Interviewer: What is the target?

Designer: It is a PemK/MazF family toxin from a type II toxin-antitoxin system in Bacillota, and the binder is a nanobody.

Interviewer: The target sequence is: MEKKIMRGDIFYADLGTAIGSEQGGVRPVLIIQNNVGNKYSPTVIIAAITGSKKAEIPTHIMFSKHSSLRSKSTVLLEQIRTIDKSRLMGYIGNTSVRTQKKIDQALAVSIGIQKRKRR

The starting nanobody is: EVQLLESGGGEVQPGGSLRLSCAASGFTISSYQMSWYRQAPGKQREWVSTITRSGRTGYAESVKGRFTISRDNAKNTLYLQMSSLRAEDTAVYYCAKTELSKARRDYLRLSWGQGTLVTVKP

The predicted pose of the binder on its target:
């Protein structure tokens, strides 16, 4: 059986040792890399997921009621990194289209991308 | 030929313990990420636990603190020690070998055995 790695999927991953406020250890992560990259790269770009309460800021997207996660979990779009695909452990599930739209907005905020409205 | 043979399942009362074993042949378990999955009737197969090549372990939130994954490299055997068992742990448990597909880098290939049934009586 094979599991395709897709943007919006949630996996457990081994993030290794963390320093300071970094999210480390074995934890759930969200795949945020585009699917061309997911197909061809030996690496993926991820955002860390935590079950801890976090401040309500634009880069924190809360979602709930995923069967393999705590009843309340937060994706930290400021805690993004590239990891080798070999760090991926268990597939947990995927995110809804509605949640992925929120994640896209939060990611743009996190990395300073803003669209100027045209007139 | 890769083979995985799970054993150790059975019936147990709530709060009880079981140790599952997975005898591997055709490959060396310490060279791969090894996992346990489970499937309850009418549900999708779900991840339970993983041990990496280096020995780091991870657990689904529903089992953390109650289940322990381990391996004996000399016996080429993977284990799942389960304690404080609950009715919701009733499932067929599968041992799995995980590797990145050589043909498709966007796939994780899972090889698993036939499973062993764990029943926690109400």
């Amino acid at each position: 059986m094979e599991k395709k790695i897709m943007r919006g999927d949630i996996f457990y991953a081994d993030l290794g040792t963390a320093i300071g406020s970094e999210q480390g250890g074995v934890r759930p992560v969200l795949i945020i890399q585009n699917n061309v990259g997911n197909k061809y790269s030996p690496t993926v770009i991820i955002a860390a997921i935590t079950g801890s309460k976090k401040a309500e800021i634009p880069t924190h997207i809360m979602f709930s009621k995923h069967s393999s996660l705590r009843s309340k979990s937060t994706v930290l779009l400021e805690q993004i990194r590239t990891i080798d695909k070999s760090r991926l452990m268990g597939y947990i599930g995927n995110t809804s289209v509605r949640t992925q739209k929120k994640i896209d907005q939060a990611l743009a905020v996190s990395i300073g991308i803003q669209k100027r409205k045209r007139r | 030929e890769v083979q995985l043979l799970e054993s150790g399942g059975g019936e147990v009362q709530p709060g009880g313990s079981l140790r599952l074993s997975c005898a591997a042949s055709g490959f060396t378990i310490s060279s791969y990420q090894m996992s346990w999955y489970r499937q309850a009737p009418g549900k999708q197969r779900e991840w339970v636990s993983t041990i990496t090549r280096s020995g780091r372990t991870g657990y689904a939130e529903s089992v953390k603190g109650r289940f322990t994954i381990s391996r004996d490299n000399a016996k080429n055997t993977l284990y799942l020690q389960m304690s404080s068992l609950r009715a919701e742990d009733t499932a067929v448990y599968y041992c799995a070998k995980t590797e990145l597909s050589k043909a498709r880098r966007d796939y994780l290939r899972l090889s698993w055995g036939q499973g062993t049934l764990v029943t926690v009586k109400p």

Where do they meet?

Designer: The binder's CDR3 runs along target M1 to I5, pairing backbone to backbone, and reaches target K39 and K85. Its other loops and framework cover target Y12, D14 and L88 to G90. Numbering is sequential along each chain, not an antibody scheme. Every structure and binding verdict here is predicted from a modeled interface, not measured.

Interviewer: The first step changes binder Q33→M and L108→W. What happens?

Designer: Q33 hydrogen-bonds to the target L88 backbone and touches M89, while L108 pairs with the target K3 backbone and rests against I5 and F11. Binding is expected to stay about the same, so the start remains the running best. W108 adds contact with target L88 to G90, but M33 loses the hydrogen bond. Gain and loss may cancel.

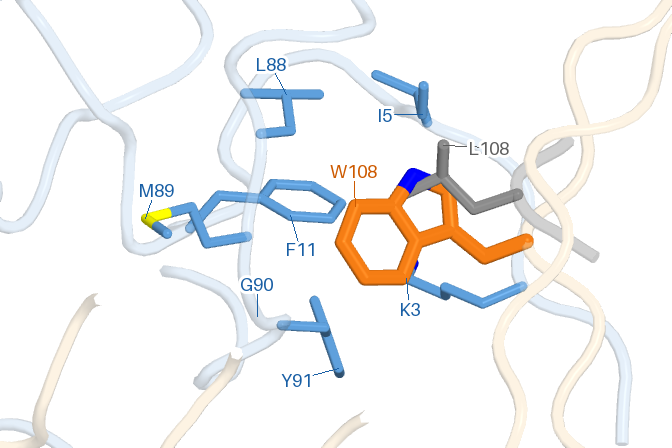
L108→W is shown with the old side chain gray, the new one orange and target residues blue, including I5, F11 and M89. In every panel, a dashed line is a polar contact in that particular model; the description keeps to bonds found in a majority of the models.

Interviewer: What about Y107→W?

Designer: Binder Y107 lies against target E2 and K4. Predicted binding is essentially unchanged, and tyrosine stays. Tryptophan also reaches target K3, but a larger ring seems to offer little among these charged residues.

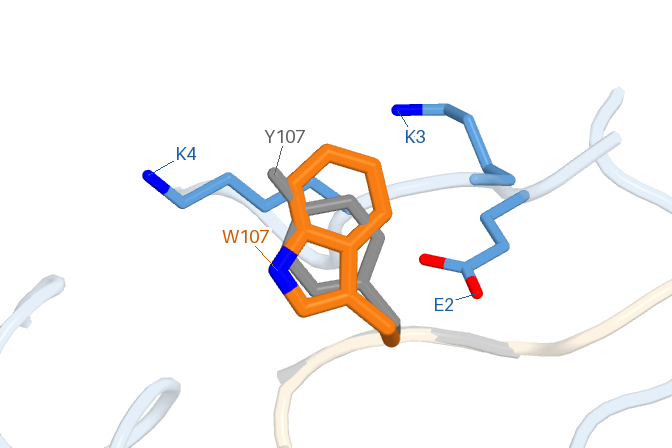
Y107→W is shown beside target E2, K3 and K4.

Interviewer: And Q33→Y with D106→L?

Designer: Binder Q33 bonds to the target L88 backbone, and D106 sits against target K4 and K39 while pairing with the I5 backbone. This is expected to be a far weaker binder and is dropped. It has no reliable placement on the target, so its contacts are unknown. Removing an acid near lysines could hurt, as could crowding by tyrosine.

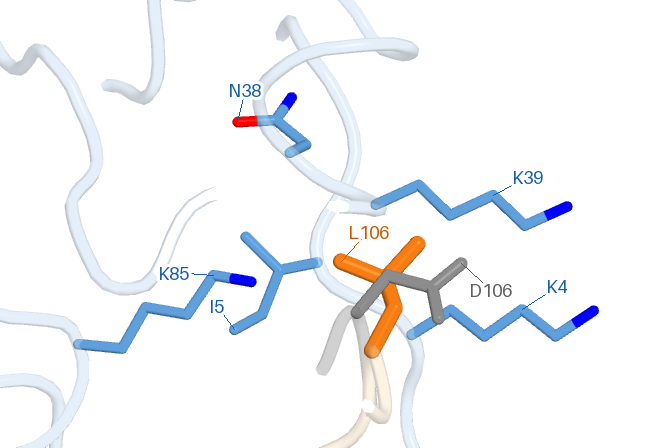
D106→L is shown with target K4, I5, N38, K39 and K85.

Interviewer: How do R56→Q and L108→I fare?

Designer: R56, in CDR2, forms a salt bridge with target D14, and binder L108 covers target I5 and F11. A weaker binder is expected, so neither change is kept. I108 retains those contacts and adds target L88, whereas Q56 only grazes target D14, G16 and V26. The lost charge pair is the likelier cause.

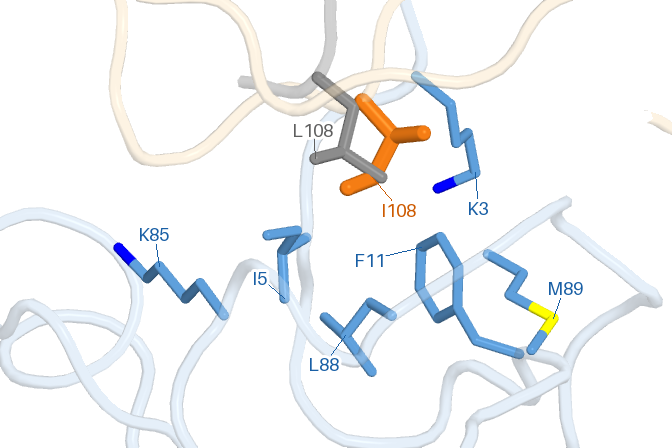
L108→I is shown among target residues including K3, I5, F11 and L88.

Interviewer: What does R105→L do?

Designer: R105, in CDR3, hydrogen-bonds through its backbone to target K85. The variant is expected to be a stronger binder and becomes the running best. Leucine keeps that bond, and framework W47 gains contact with target I92. The contacts explain little, though removing a positive charge near target K39 and K85 may ease repulsion.

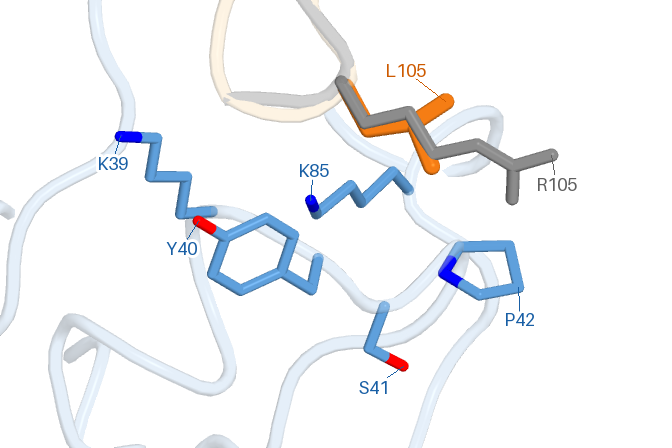
R105→L is shown with target K39 to P42 and K85.

Interviewer: What comes of L108→I with L110→F?

Designer: Binder L108 pairs with target K3 and touches I5 and F11, while L110 lies against target M1 and pairs with its backbone. Together the changes are expected to give a stronger binder, and both carry forward. I108 has the same partners as leucine, and F110 keeps its backbone bond while spreading over target M1, E2 and K3. That broader cover may be the benefit, but neither change is tested alone.

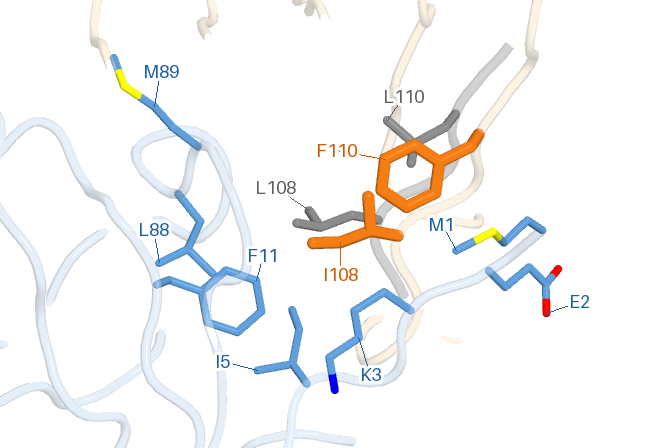
L108→I and L110→F are shown with target residues including M1 to K3, I5 and F11.

Interviewer: And R109→L?

Designer: Binder R109 makes a salt bridge with target E2 in the running best. With leucine, the design is expected to be a stronger binder, so the change is kept. L109 merely brushes target M1 and E2, so the contacts do not explain the gain. Perhaps leucine suits the loop's bound shape.

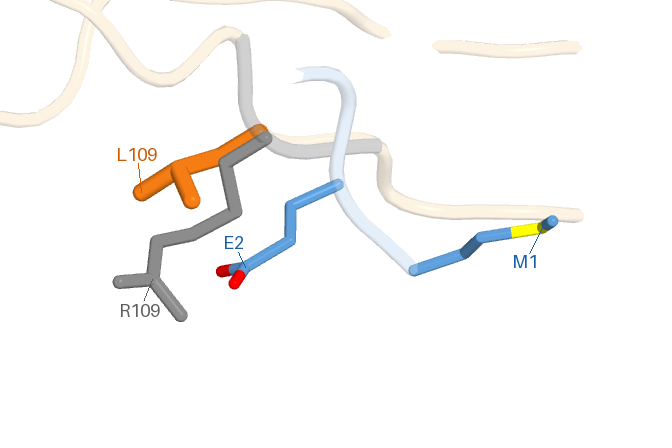
R109→L is shown next to target M1 and E2.

Interviewer: What about R56→Y with R104→A?

Designer: Binder R56 bridges to target D14, and R104, in CDR3, sits near the like charges of target K4 and K39. The expectation is a much weaker binder, and the pair is discarded. Y56 touches target D14 without a salt bridge, A104 touches target K39, and binder L105 and D106 lose contact with target S41 and K4 respectively. Losing the bridge may outweigh any relief from repulsion.

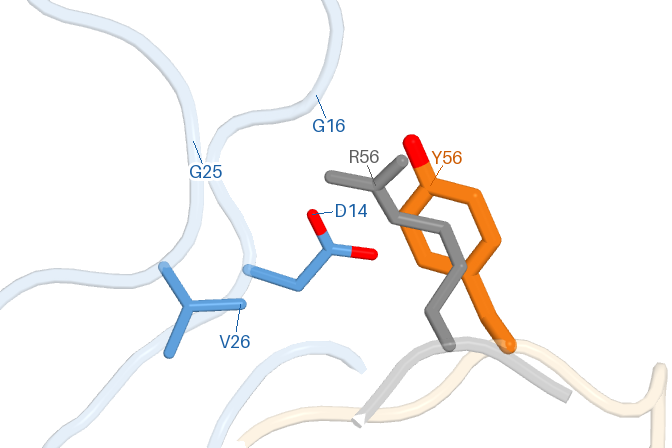
R56→Y is shown with target D14, G16, G25 and V26.

Interviewer: How does R104→N with Y107→R turn out?

Designer: Binder R104 is still near target K4 and K39, and Y107 rests on target E2 and K4. This design is expected to be a stronger binder and takes over as the running best. N104 settles against target K39, and R107 forms a salt bridge with target E2. Binder L105 and D106 also gain backbone bonds to target K39 and N38 respectively. Moving positive charge away from lysines and toward an acid plausibly seats the loop better, though the credit cannot be divided.

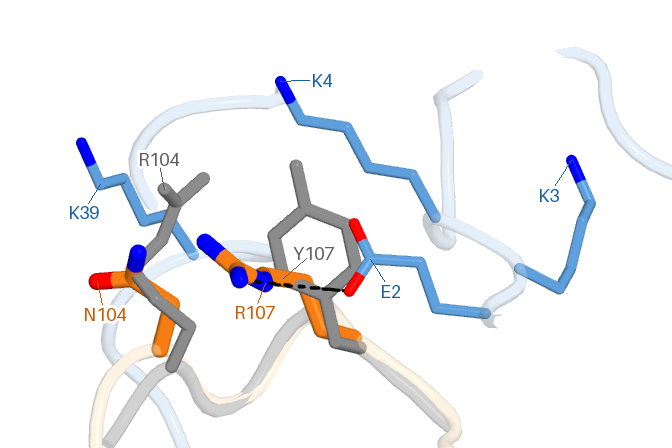
Y107→R and R104→N are shown with target E2, K3, K4 and K39.

Interviewer: What follows from R56→Q with F110→P?

Designer: Binder R56 holds target D14, while F110 pairs with the target M1 backbone and touches M1 and E2. A far weaker binder is expected, so the running best stands. Q56 and P110 still touch the target, but the salt bridge and backbone bond are gone, as are the loop's backbone bonds to target N38 and K39. Proline has no amide hydrogen to donate and glutamine has no charge, so both may contribute.

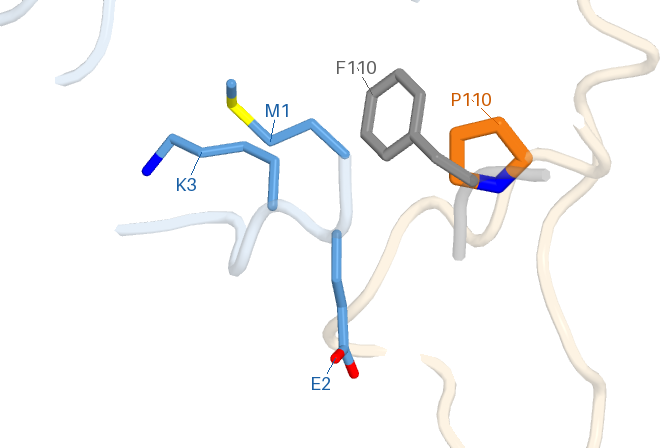
F110→P is shown beside target M1, E2 and K3.

Interviewer: And N104→R with L105→R?

Designer: Binder N104 touches target K39. L105 nestles against target S41 and P42, with backbone bonds to K39 and K85. Restoring both arginines is expected to make a weaker binder, and they are not kept. R104 finds no stable partner. R105 keeps the bond to target K85 and reaches the Y40 backbone, but the loop's pairing with target N38 and K39 disappears. Added positive charge probably suits this lysine-rich patch poorly.

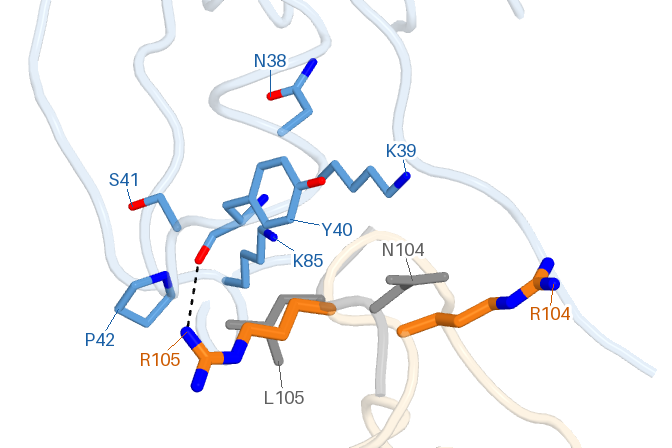
L105→R and N104→R are shown with target N38 to P42 and K85.

Interviewer: What about N104→S?

Designer: Binder N104 leans on target K39. The serine variant is expected to bind about equally well, and asparagine stays. S104 hardly reaches that lysine, which suggests that close contact here matters little.

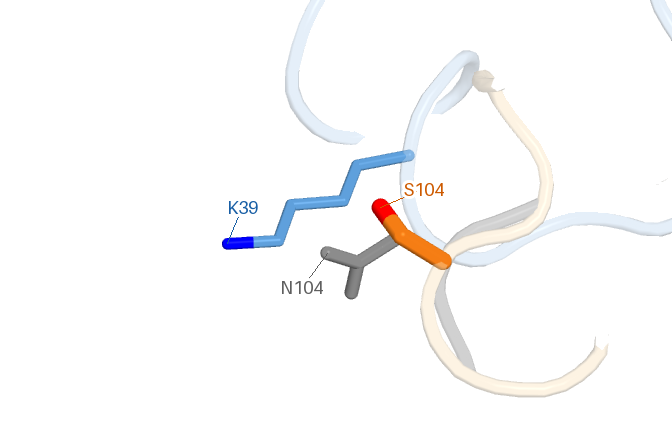
N104→S is shown next to target K39.

Interviewer: What does R56→Y do alone?

Designer: Binder R56 has its salt bridge to target D14. The result is expected to be a much weaker binder, so arginine remains. Y56 only skims target D14 and M89. This step isolates the position and supports the idea that the charge pair matters. It also means the earlier loss with R104→A need not be alanine's doing.

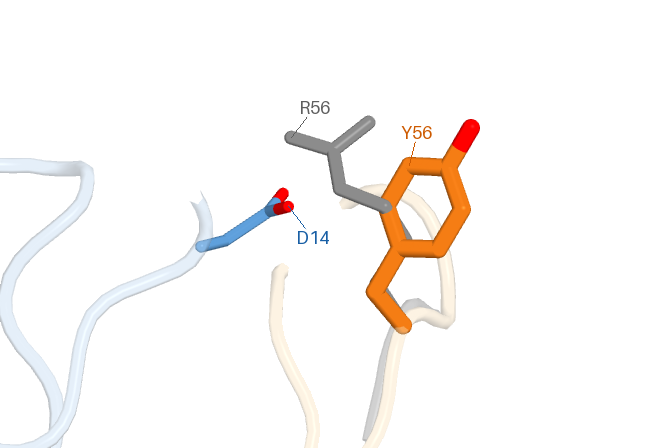
R56→Y is shown beside target D14.

Interviewer: And F110→W?

Designer: Binder F110 covers target M1 and E2 and pairs with the M1 backbone. Tryptophan is expected to give a far weaker binder and is set aside. It keeps those contacts and adds target K3, but binder L105 loses its bond to target K39 and its contact with S41. Target K4 also loses binder D106 and lies near the like charge of R107. The bigger ring may shift the rest of the loop.

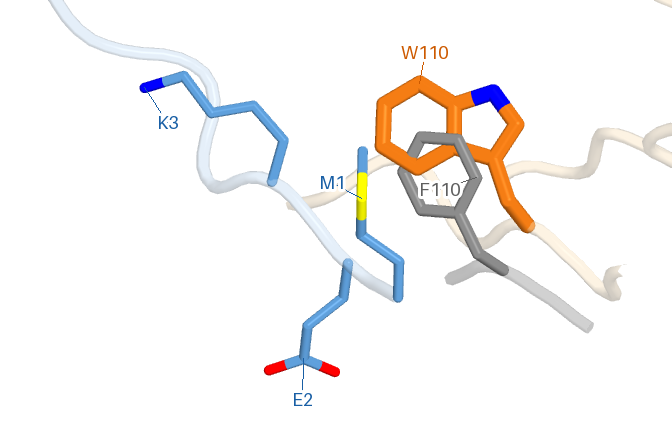
F110→W is shown with target M1, E2 and K3.

Interviewer: How do N104→L and L105→N fare?

Designer: Binder N104 contacts target K39, and L105 touches target S41 and P42 while bonding to K39 and K85. The expected result is a weaker binder, and neither change carries forward. L104 scarcely meets target K39, N105 keeps only the bond to target K85, and binder D106 lets go of target N38. Leucine at 105 may help seat the loop through nonpolar contact, though the paired change leaves that uncertain.

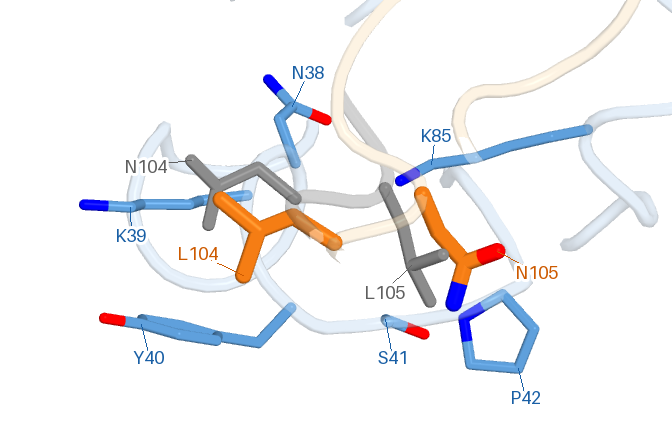
L105→N and N104→L are shown with target N38 to P42 and K85.

Interviewer: Which design is best overall?

Designer: It carries R104→N, R105→L, Y107→R, L108→I, R109→L and L110→F, all in CDR3. It is expected to be a far stronger binder than the start, and its interface is confidently predicted.

Its sequence is: EVQLLESGGGEVQPGGSLRLSCAASGFTISSYQMSWYRQAPGKQREWVSTITRSGRTGYAESVKGRFTISRDNAKNTLYLQMSSLRAEDTAVYYCAKTELSKANLDRILFSWGQGTLVTVKP

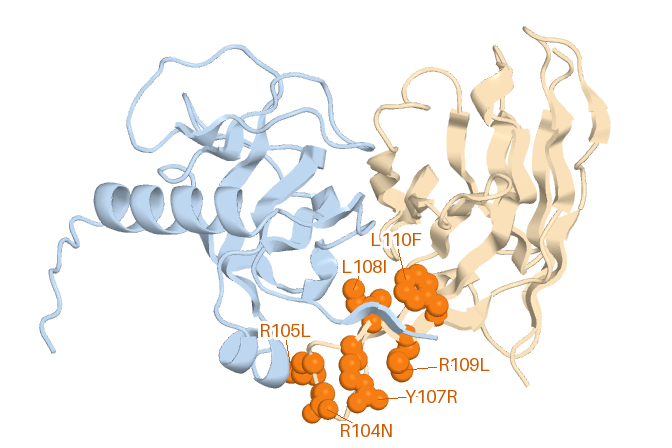
The whole final complex is shown with the target pale blue, the binder pale orange and side chains that differ from the start as orange spheres.

Interviewer: So what does this target want from a binder?

Designer: The predictions favor a CDR3 whose backbone pairs with target M1, K3, I5, N38 and K39. Along that loop they favor a small neutral residue at 104, leucine at 105, the retained aspartate at 106 near the target's lysines, and arginine at 107 facing target E2. Nonpolar side chains follow: isoleucine at 108 against target I5 and F11, leucine at 109, and phenylalanine at 110 over target M1. Several of these preferences rest on paired changes.

Outside CDR3, they favor binder R56 bridging to target D14, with binder Q33, W47 and T50 retained against the target's L88 to I92 stretch. They argue against a neutral residue at binder position 56, arginines at 104 and 105, and tryptophan or probably proline at 110. Extra local contact appears to be a poor trade when it costs the loop its backbone pairing.